Engineer: The target is the ubiquitin-like protein NEDD8: MLIKVKTLTGKEIELDIEPNDKVERIKEKVEEKEGIPPPQQRLIFAGKQMNDDKTATDYKVTHHSFIYLQGKAPNSR

The starting binder is a 92-residue minibinder: SVFSKELVKNLIADLSKKYESAKDKSAENILDLVFNGAADALMEVDGVSEKEANKFFDTLIKLTNAGLSKPGSPFEWERLEKDVAGALVLNQ

The predicted pose of the binder on its target:
């Protein structure tokens, strides 16, 4: 299913995911496009932070859902 | 609309206070505070749809970035509150 990931700067990324994909796998797909390592990513869906061990189905992610990405290059101080 | 002027006011007041006491005054920390505060505020709103949550985050992030684009000026939390309340309450 196609979902959209939106960054803090307003950039929008499209991902093709499976309903049973774990959030960790979604973060890996984000890394492939944005270069942000998964441990540095926070994904928010419908106002809730997504846990790596859960799946897209666990959060009720559907076709054309928006997920918000908060993430930085490592050591952004 | 599921968002109220009071919710926006309380959110921005809390963020302004956290920012004032923070050592990190960067634009990046302002965005992080706004993002984390928005997530916390949505936990207090019953029955928030995906569309409503997306509008809330999008509005806050967009207007925060607009406020950060003003060179030489301190970040104006009261201006952000007014603009966000206007966009969320009037544009529902």
């Amino acid at each position: 299913m196609l979902i959209k990931v939106k960054t803090l700067t307003g950039k929008e990324i499209e991902l093709d995911i499976e309903p049973n994909d774990k959030v960790e796998r979604i973060k890996e797909k984000v890394e492939e496009k944005e270069g942000i390592p998964p441990p540095q990513q926070r994904l928010i869906f419908a106002g809730k932070q997504m846990n790596d061990d859960k799946t897209a189905t666990d959060y009720k992610v559907t076709h054309h859902s928006f997920i918000y990405l908060q993430g930085k290059a490592p050591n952004s101080r | 609309s599921v968002f109220s002027k009071e919710l926006v006011k309380n959110l921005i007041a809390d963020l302004s206070k956290k920012y004032e006491s923070a050592k990190d005054k960067s634009a990046e920390n302002i965005l992080d505070l706004v993002f984390n505060g928005a997530a916390d505020a949505l936990m207090e709103v019953d029955g928030v749809s995906e569309k409503e949550a997306n509008k809330f985050f999008d509005t806050l992030i967009k207007l925060t970035n607009a406020g950060l684009s003003k060179p030489g000026s301190p970040f104006e939390w009261e201006r952000l509150e007014k603009d966000v309340a206007g966009a969320l309450v009037l544009n529902q």

Where do they meet?

Analyst: Binder helices 2 and 3 face the target's strand residues K6, R42, I44, F66, Y68 and Q70, and its loop residues L8, T9, F45, A46, G47, Q49 and S65. All structures and binding effects here are computed, not measured.

Engineer: Binder N54, in helix 3, rests against target Y68, with a backbone hydrogen bond between them. What does N54→K do?

Analyst: The prediction is about level, so the parent sequence, our best so far, stays. Lysine trades those contacts for packing against target F66, apparently an even exchange.

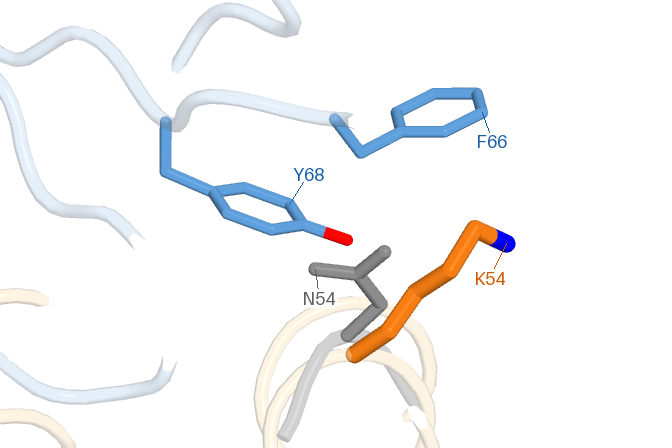
N54→K near target F66 and Y68, with the old side chain gray, the new one orange and target residues blue. Each close-up shows one of several predicted models, with close polar atoms joined by dashes; a bond that most other predictions lack is treated as absent in the text.

Engineer: In helix 3, F57 contacts target I44 and Y68, and I61 contacts target L8 and Y68. What about F57→L with I61→L?

Analyst: This mutant comes out ahead in the prediction and becomes the parent sequence. L61 keeps its partners, while L57 touches only Y68. Binder L42 leaves target G47, and binder N54 stops packing against Y68. Fewer contacts don't explain a gain; perhaps the leucines fit more comfortably.

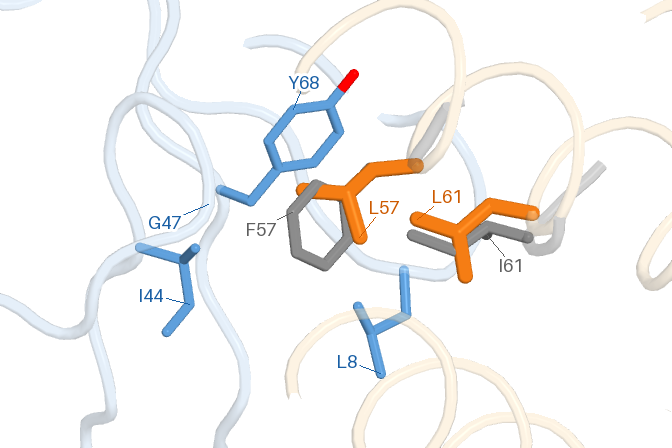
F57→L and I61→L with target L8, I44, G47 and Y68.

Engineer: M43 in helix 2 grazes target G47. And M43→E?

Analyst: The prediction hardly moves, and the edit is dropped. Glutamate finds no lasting partner, suggesting methionine's touch matters little.

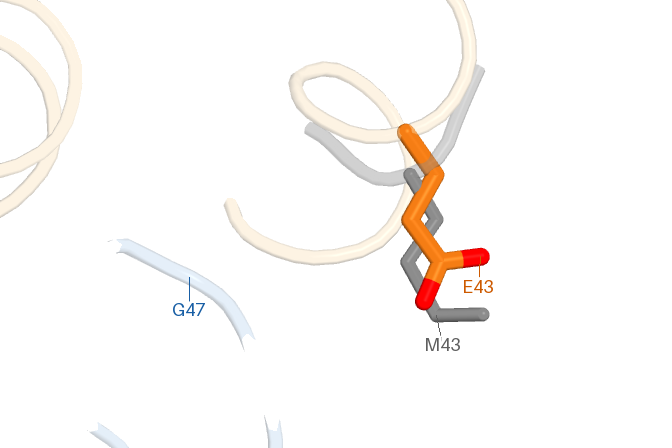
M43→E near target G47.

Engineer: A39, also in helix 2, just brushes target G47. How does A39→V fare?

Analyst: It comes out far ahead in the prediction and joins the parent sequence. Valine reaches target I44, and its extra methyl groups probably fill a hydrophobic gap that alanine leaves open.

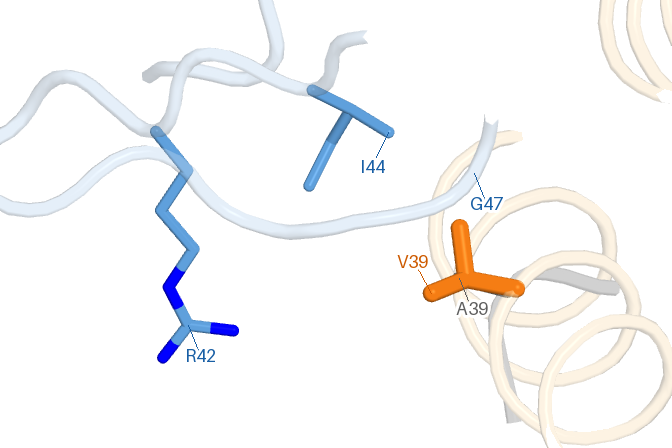
A39→V with target R42, I44 and G47.

Engineer: F35 in helix 2 lies against target L8, I44, Y68 and Q70, and A53 in helix 3 against target A46. What of F35→N with A53→S?

Analyst: The pair falls far behind in the prediction, with no reliable placement of the binder to inspect. Both edits make a nonpolar contact polar. Losing the ring looks costlier, but their effects aren't separated.

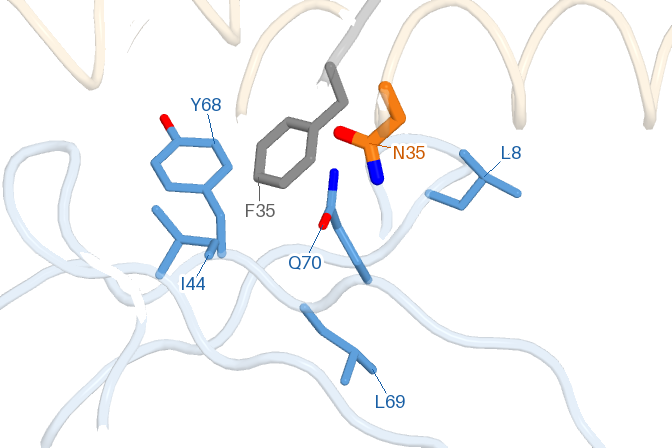
F35→N with target L8, I44, Y68, L69 and Q70.

Engineer: L60 in helix 3 has no regular target partner. Does L60→F matter?

Analyst: The prediction is much the same, so leucine stays. The larger ring doesn't engage the target either.

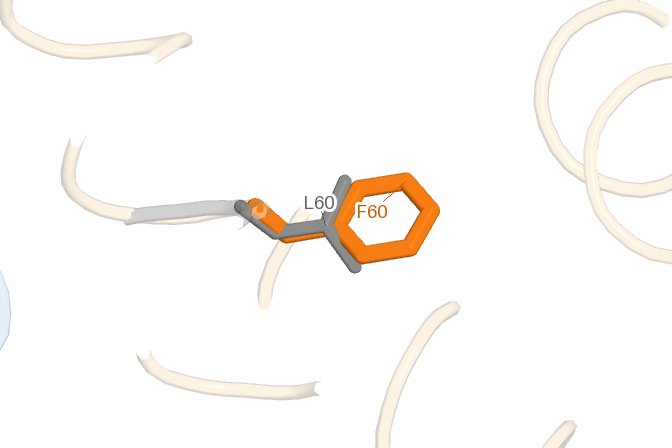
L60→F, with no target residue close enough to draw.

Engineer: D32 in helix 2 hydrogen-bonds to target Q70 and forms a salt bridge with target K72. What happens with D32→W?

Analyst: The prediction puts it far behind. Tryptophan leans on target Q70, A73 and P74 but makes neither polar bond, and binder L31 loses target L8. The bulky ring may disturb the helix's seating as well as costing the hydrogen bond.

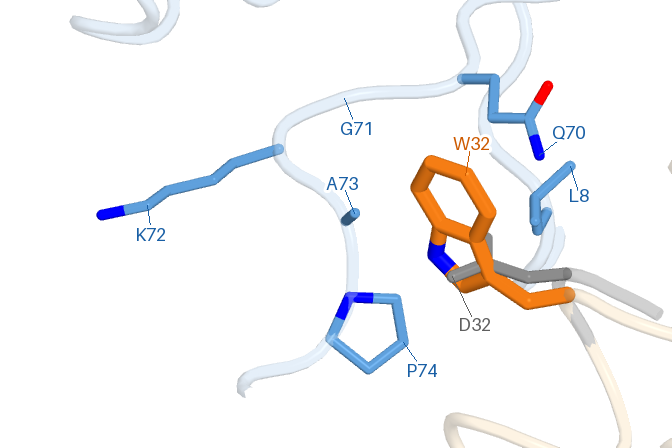
D32→W with target L8, Q70 and nearby tail residues.

Engineer: A41 and M43 in helix 2, and loop residue V45, currently make no lasting contact with the target. What about A41→V, M43→E and V45→I?

Analyst: Together they come out ahead in the prediction, and all enter the parent sequence. E43 skims target G47 and Q49, and binder L42 regains target G47. V41 and I45 stay off the target but might improve the binder's own packing. M43→E alone was neutral earlier, and no single edit can take the credit.

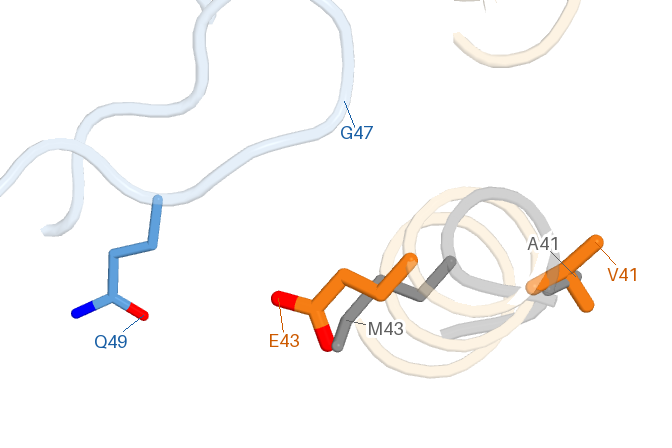
M43→E and A41→V with target G47 and Q49.

Engineer: Next come F35→N, V39→A and L88→R. F35 covers target L8, I44, Y68 and Q70, V39 meets target I44, and L88 in helix 4 is off the interface.

Analyst: This mutant lands far behind in the prediction, and its binding arrangement is too uncertain to read. Stripping hydrophobic cover from I44 is a plausible cause, though arginine could also unsettle the fold.

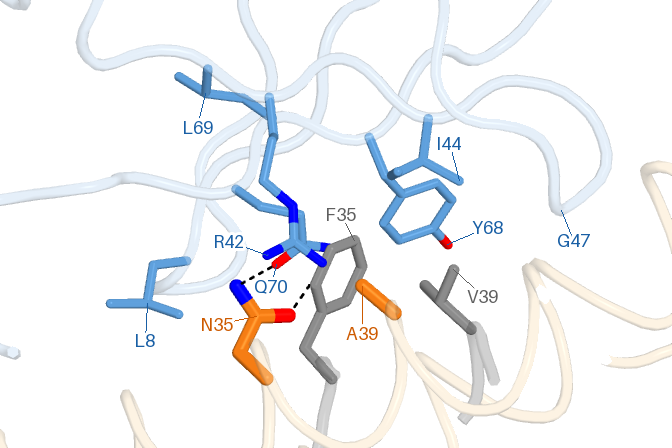
F35→N and V39→A amid target L8, I44, Y68 and their neighbours.

Engineer: L90 in helix 4 also sits clear of the target. And L90→E?

Analyst: It draws level in the prediction and isn't kept. The new charge stays off the interface too.

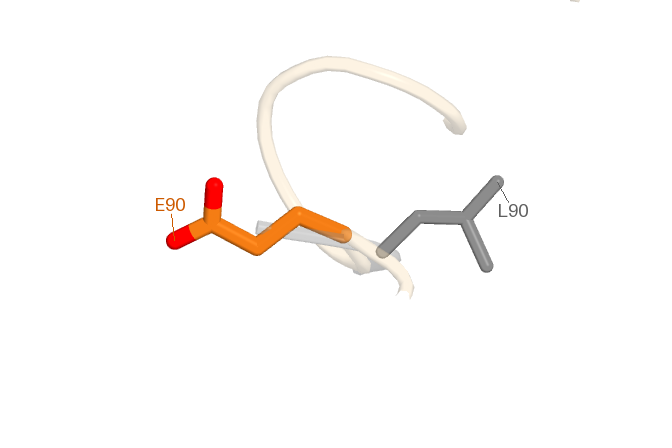
L90→E, with no target residue within drawing range.

Engineer: Neither S21 in helix 1 nor K55 in helix 3 holds the target. What do S21→R and K55→A do?

Analyst: They leave the prediction essentially unchanged and are dropped. Neither replacement finds a target partner.

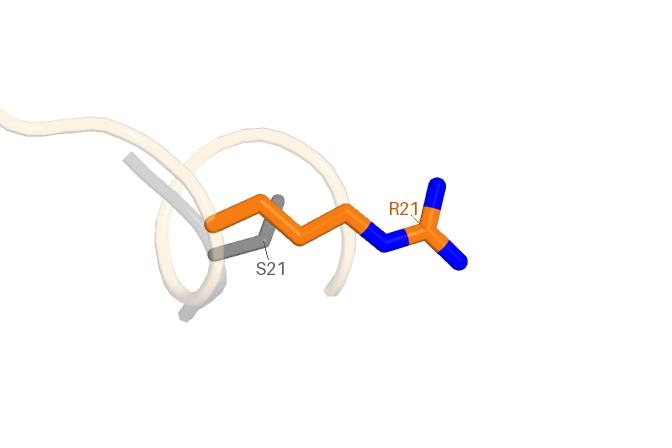
S21→R, with no target residue nearby to show.

Engineer: How about K55→A with D46→E and G47→D, in the binder's loop? None of these positions engages the target.

Analyst: The prediction shows a near tie, so the parent sequence stands. All remain outside the interface, where added negative charge seems to matter little.

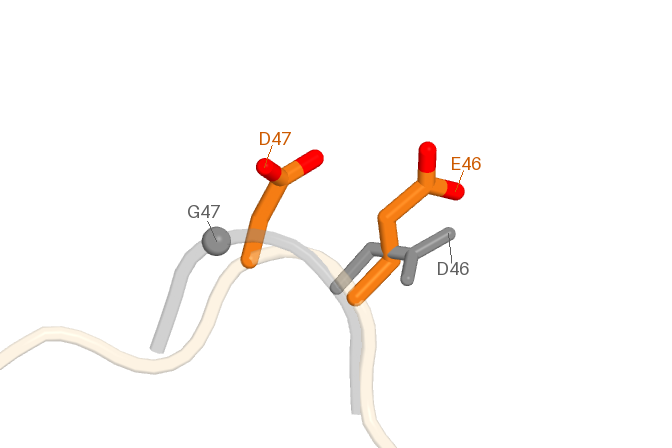
Binder edits D46→E and G47→D, with no target residue in range.

Engineer: D32 now shows just its hydrogen bond to target Q70, and L57 touches target Y68. What about D32→N with L57→M?

Analyst: The mutant is neither ahead nor behind in the prediction, and isn't adopted. Both contacts survive. Set beside tryptophan, asparagine suggests that position 32 needs a compact hydrogen-bonding group more than a charge.

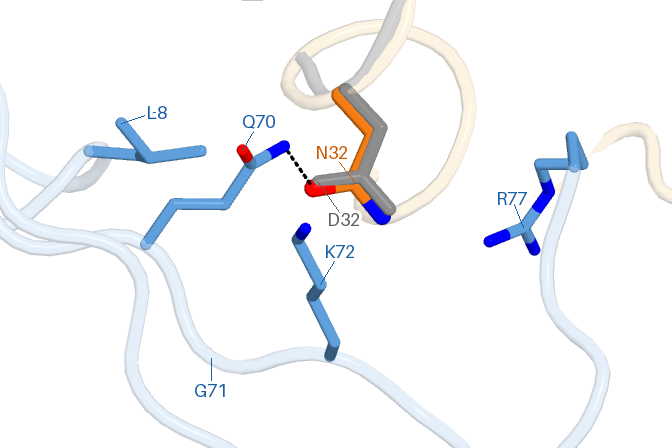
D32→N with target L8, Q70, G71, K72 and R77.

Engineer: Consider F35→N with L61→R. Both old residues touch target L8 and Y68, and F35 also touches target I44 and Q70.

Analyst: In the prediction, this comes out far behind. N35 keeps only L8 and Q70. R61 retains leucine's partners and hydrogen-bonds to the backbone of target K6, T7 and L69. Binder N54 regains packing against Y68, but binder L31 and N65 lose target L8 and T9, respectively. The new bonds probably can't repay lost hydrophobic cover and a partly buried charge.

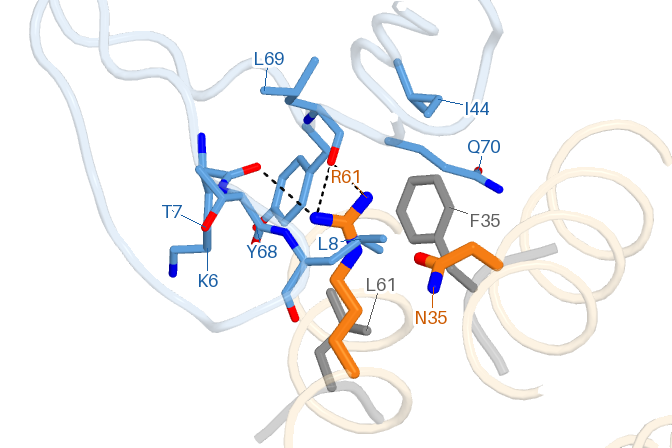
L61→R and F35→N with target residues including K6, L8, I44 and Y68.

Engineer: L31 in helix 2 touches target L8, and L61 touches both L8 and Y68. How do L31→V and L61→M fare?

Analyst: They come out behind in the prediction. V31 still meets L8, but M61 only grazes it and loses Y68, while binder D58 gains a backbone hydrogen bond with Y68. Looser packing around L8 may be responsible, so being hydrophobic seems insufficient without the matching shape.

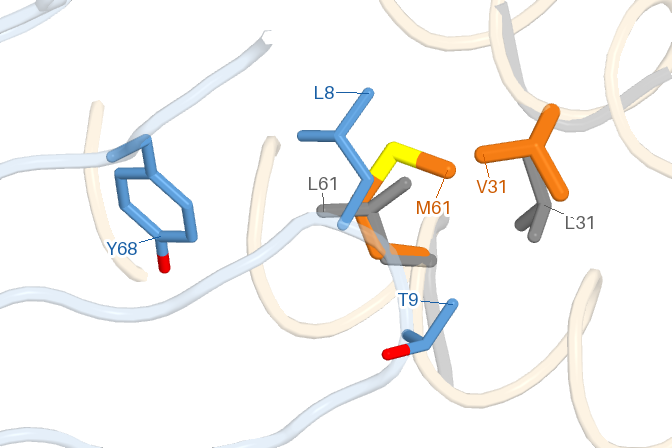
L31→V and L61→M with target L8, T9 and Y68.

Engineer: What about G47→D alone, at that binder loop position away from the interface?

Analyst: The prediction barely shifts, and glycine stays. Aspartate picks up no target contact.

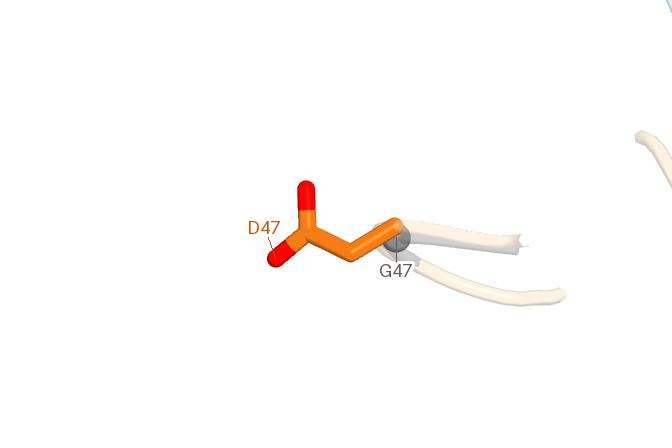
Binder edit G47→D, with no target residue near enough to show.

Engineer: F35 spans target L8, I44, Y68 and Q70, and D58 in helix 3 forms a salt bridge with target K6. And F35→M with D58→S?

Analyst: The mutant keeps pace in the prediction without replacing the parent sequence. Methionine preserves all the ring's partners. Serine loses the bridge and merely brushes Y68, and binder N54's backbone hydrogen bond with Y68 goes. Unless the edits offset each other, neither the ring nor the bridge seems essential.

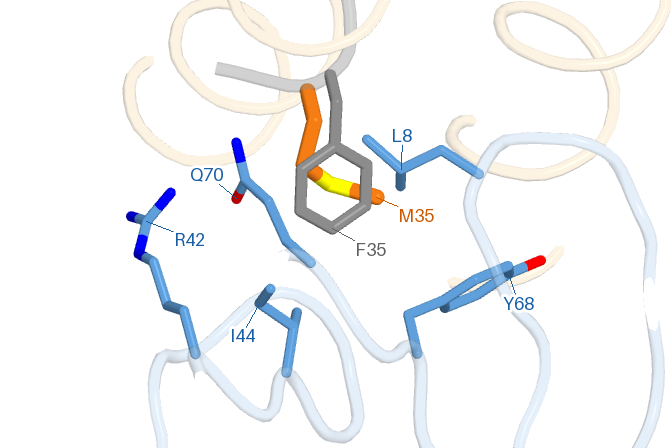
F35→M with target L8, R42, I44, Y68 and Q70.

Engineer: Take F35→N, N36→D and L57→F. F35 has those same partners, N36 in helix 2 hydrogen-bonds to target R42 and Q70, and L57 meets target Y68.

Analyst: The prediction leaves this mutant far behind. N35 loses I44 and Y68, though it holds target L8 and hydrogen-bonds to Q70. D36 forms a salt bridge with R42 and keeps its Q70 bond, and F57 reaches I44 and Y68. Binder D58 gains a hydrogen bond to Y68, while binder N65 loses target T9. Every mutant carrying F35→N trails badly, which implicates lost hydrophobic bulk, although that edit never appears alone.

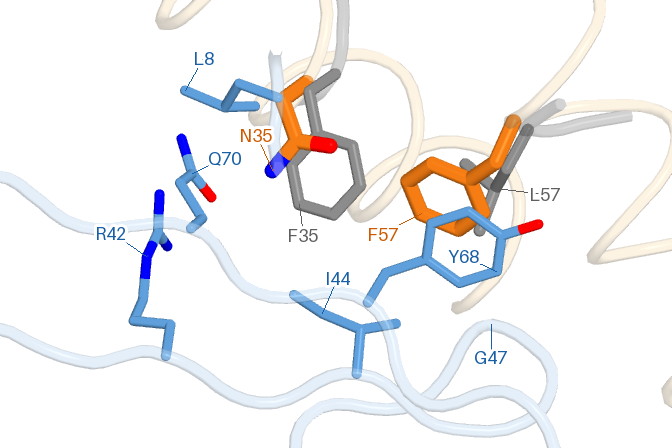
F35→N and L57→F with target L8, R42, I44, G47, Y68 and Q70.

Engineer: Which design is best overall?

Analyst: The one carrying A39→V, A41→V, M43→E, V45→I, F57→L and I61→L: SVFSKELVKNLIADLSKKYESAKDKSAENILDLVFNGAVDVLEEIDGVSEKEANKFLDTLLKLTNAGLSKPGSPFEWERLEKDVAGALVLNQ

It comes out far ahead of the start in the prediction, with a confidently modelled interface.

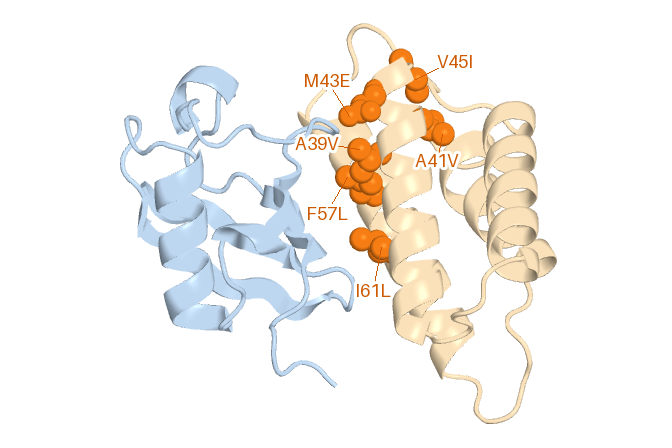
The final complex, with the target pale blue, the binder pale orange and side chains that differ from the start as orange spheres.

Engineer: So what does this target want from a binder?

Analyst: The predictions favor well-fitted hydrophobic cover over target L8, I44 and Y68. On the binder, that means a large nonpolar residue at 35, phenylalanine or possibly methionine, valine at 39, and leucines at 31, 57 and 61, with methionine apparently tolerated at 57.

Around that core, they favor a compact hydrogen-bonding residue at 32 for target Q70. Binder N36, E50 and N65 also bond to target R42, S65 and the L8 backbone, respectively, though their individual worth is untested. Edits away from the interface mostly change little.

The predictions argue against tryptophan at 32, shrinking 39 to alanine, pairing valine at 31 with methionine at 61, and making the hydrophobic centre polar, even when that adds hydrogen bonds.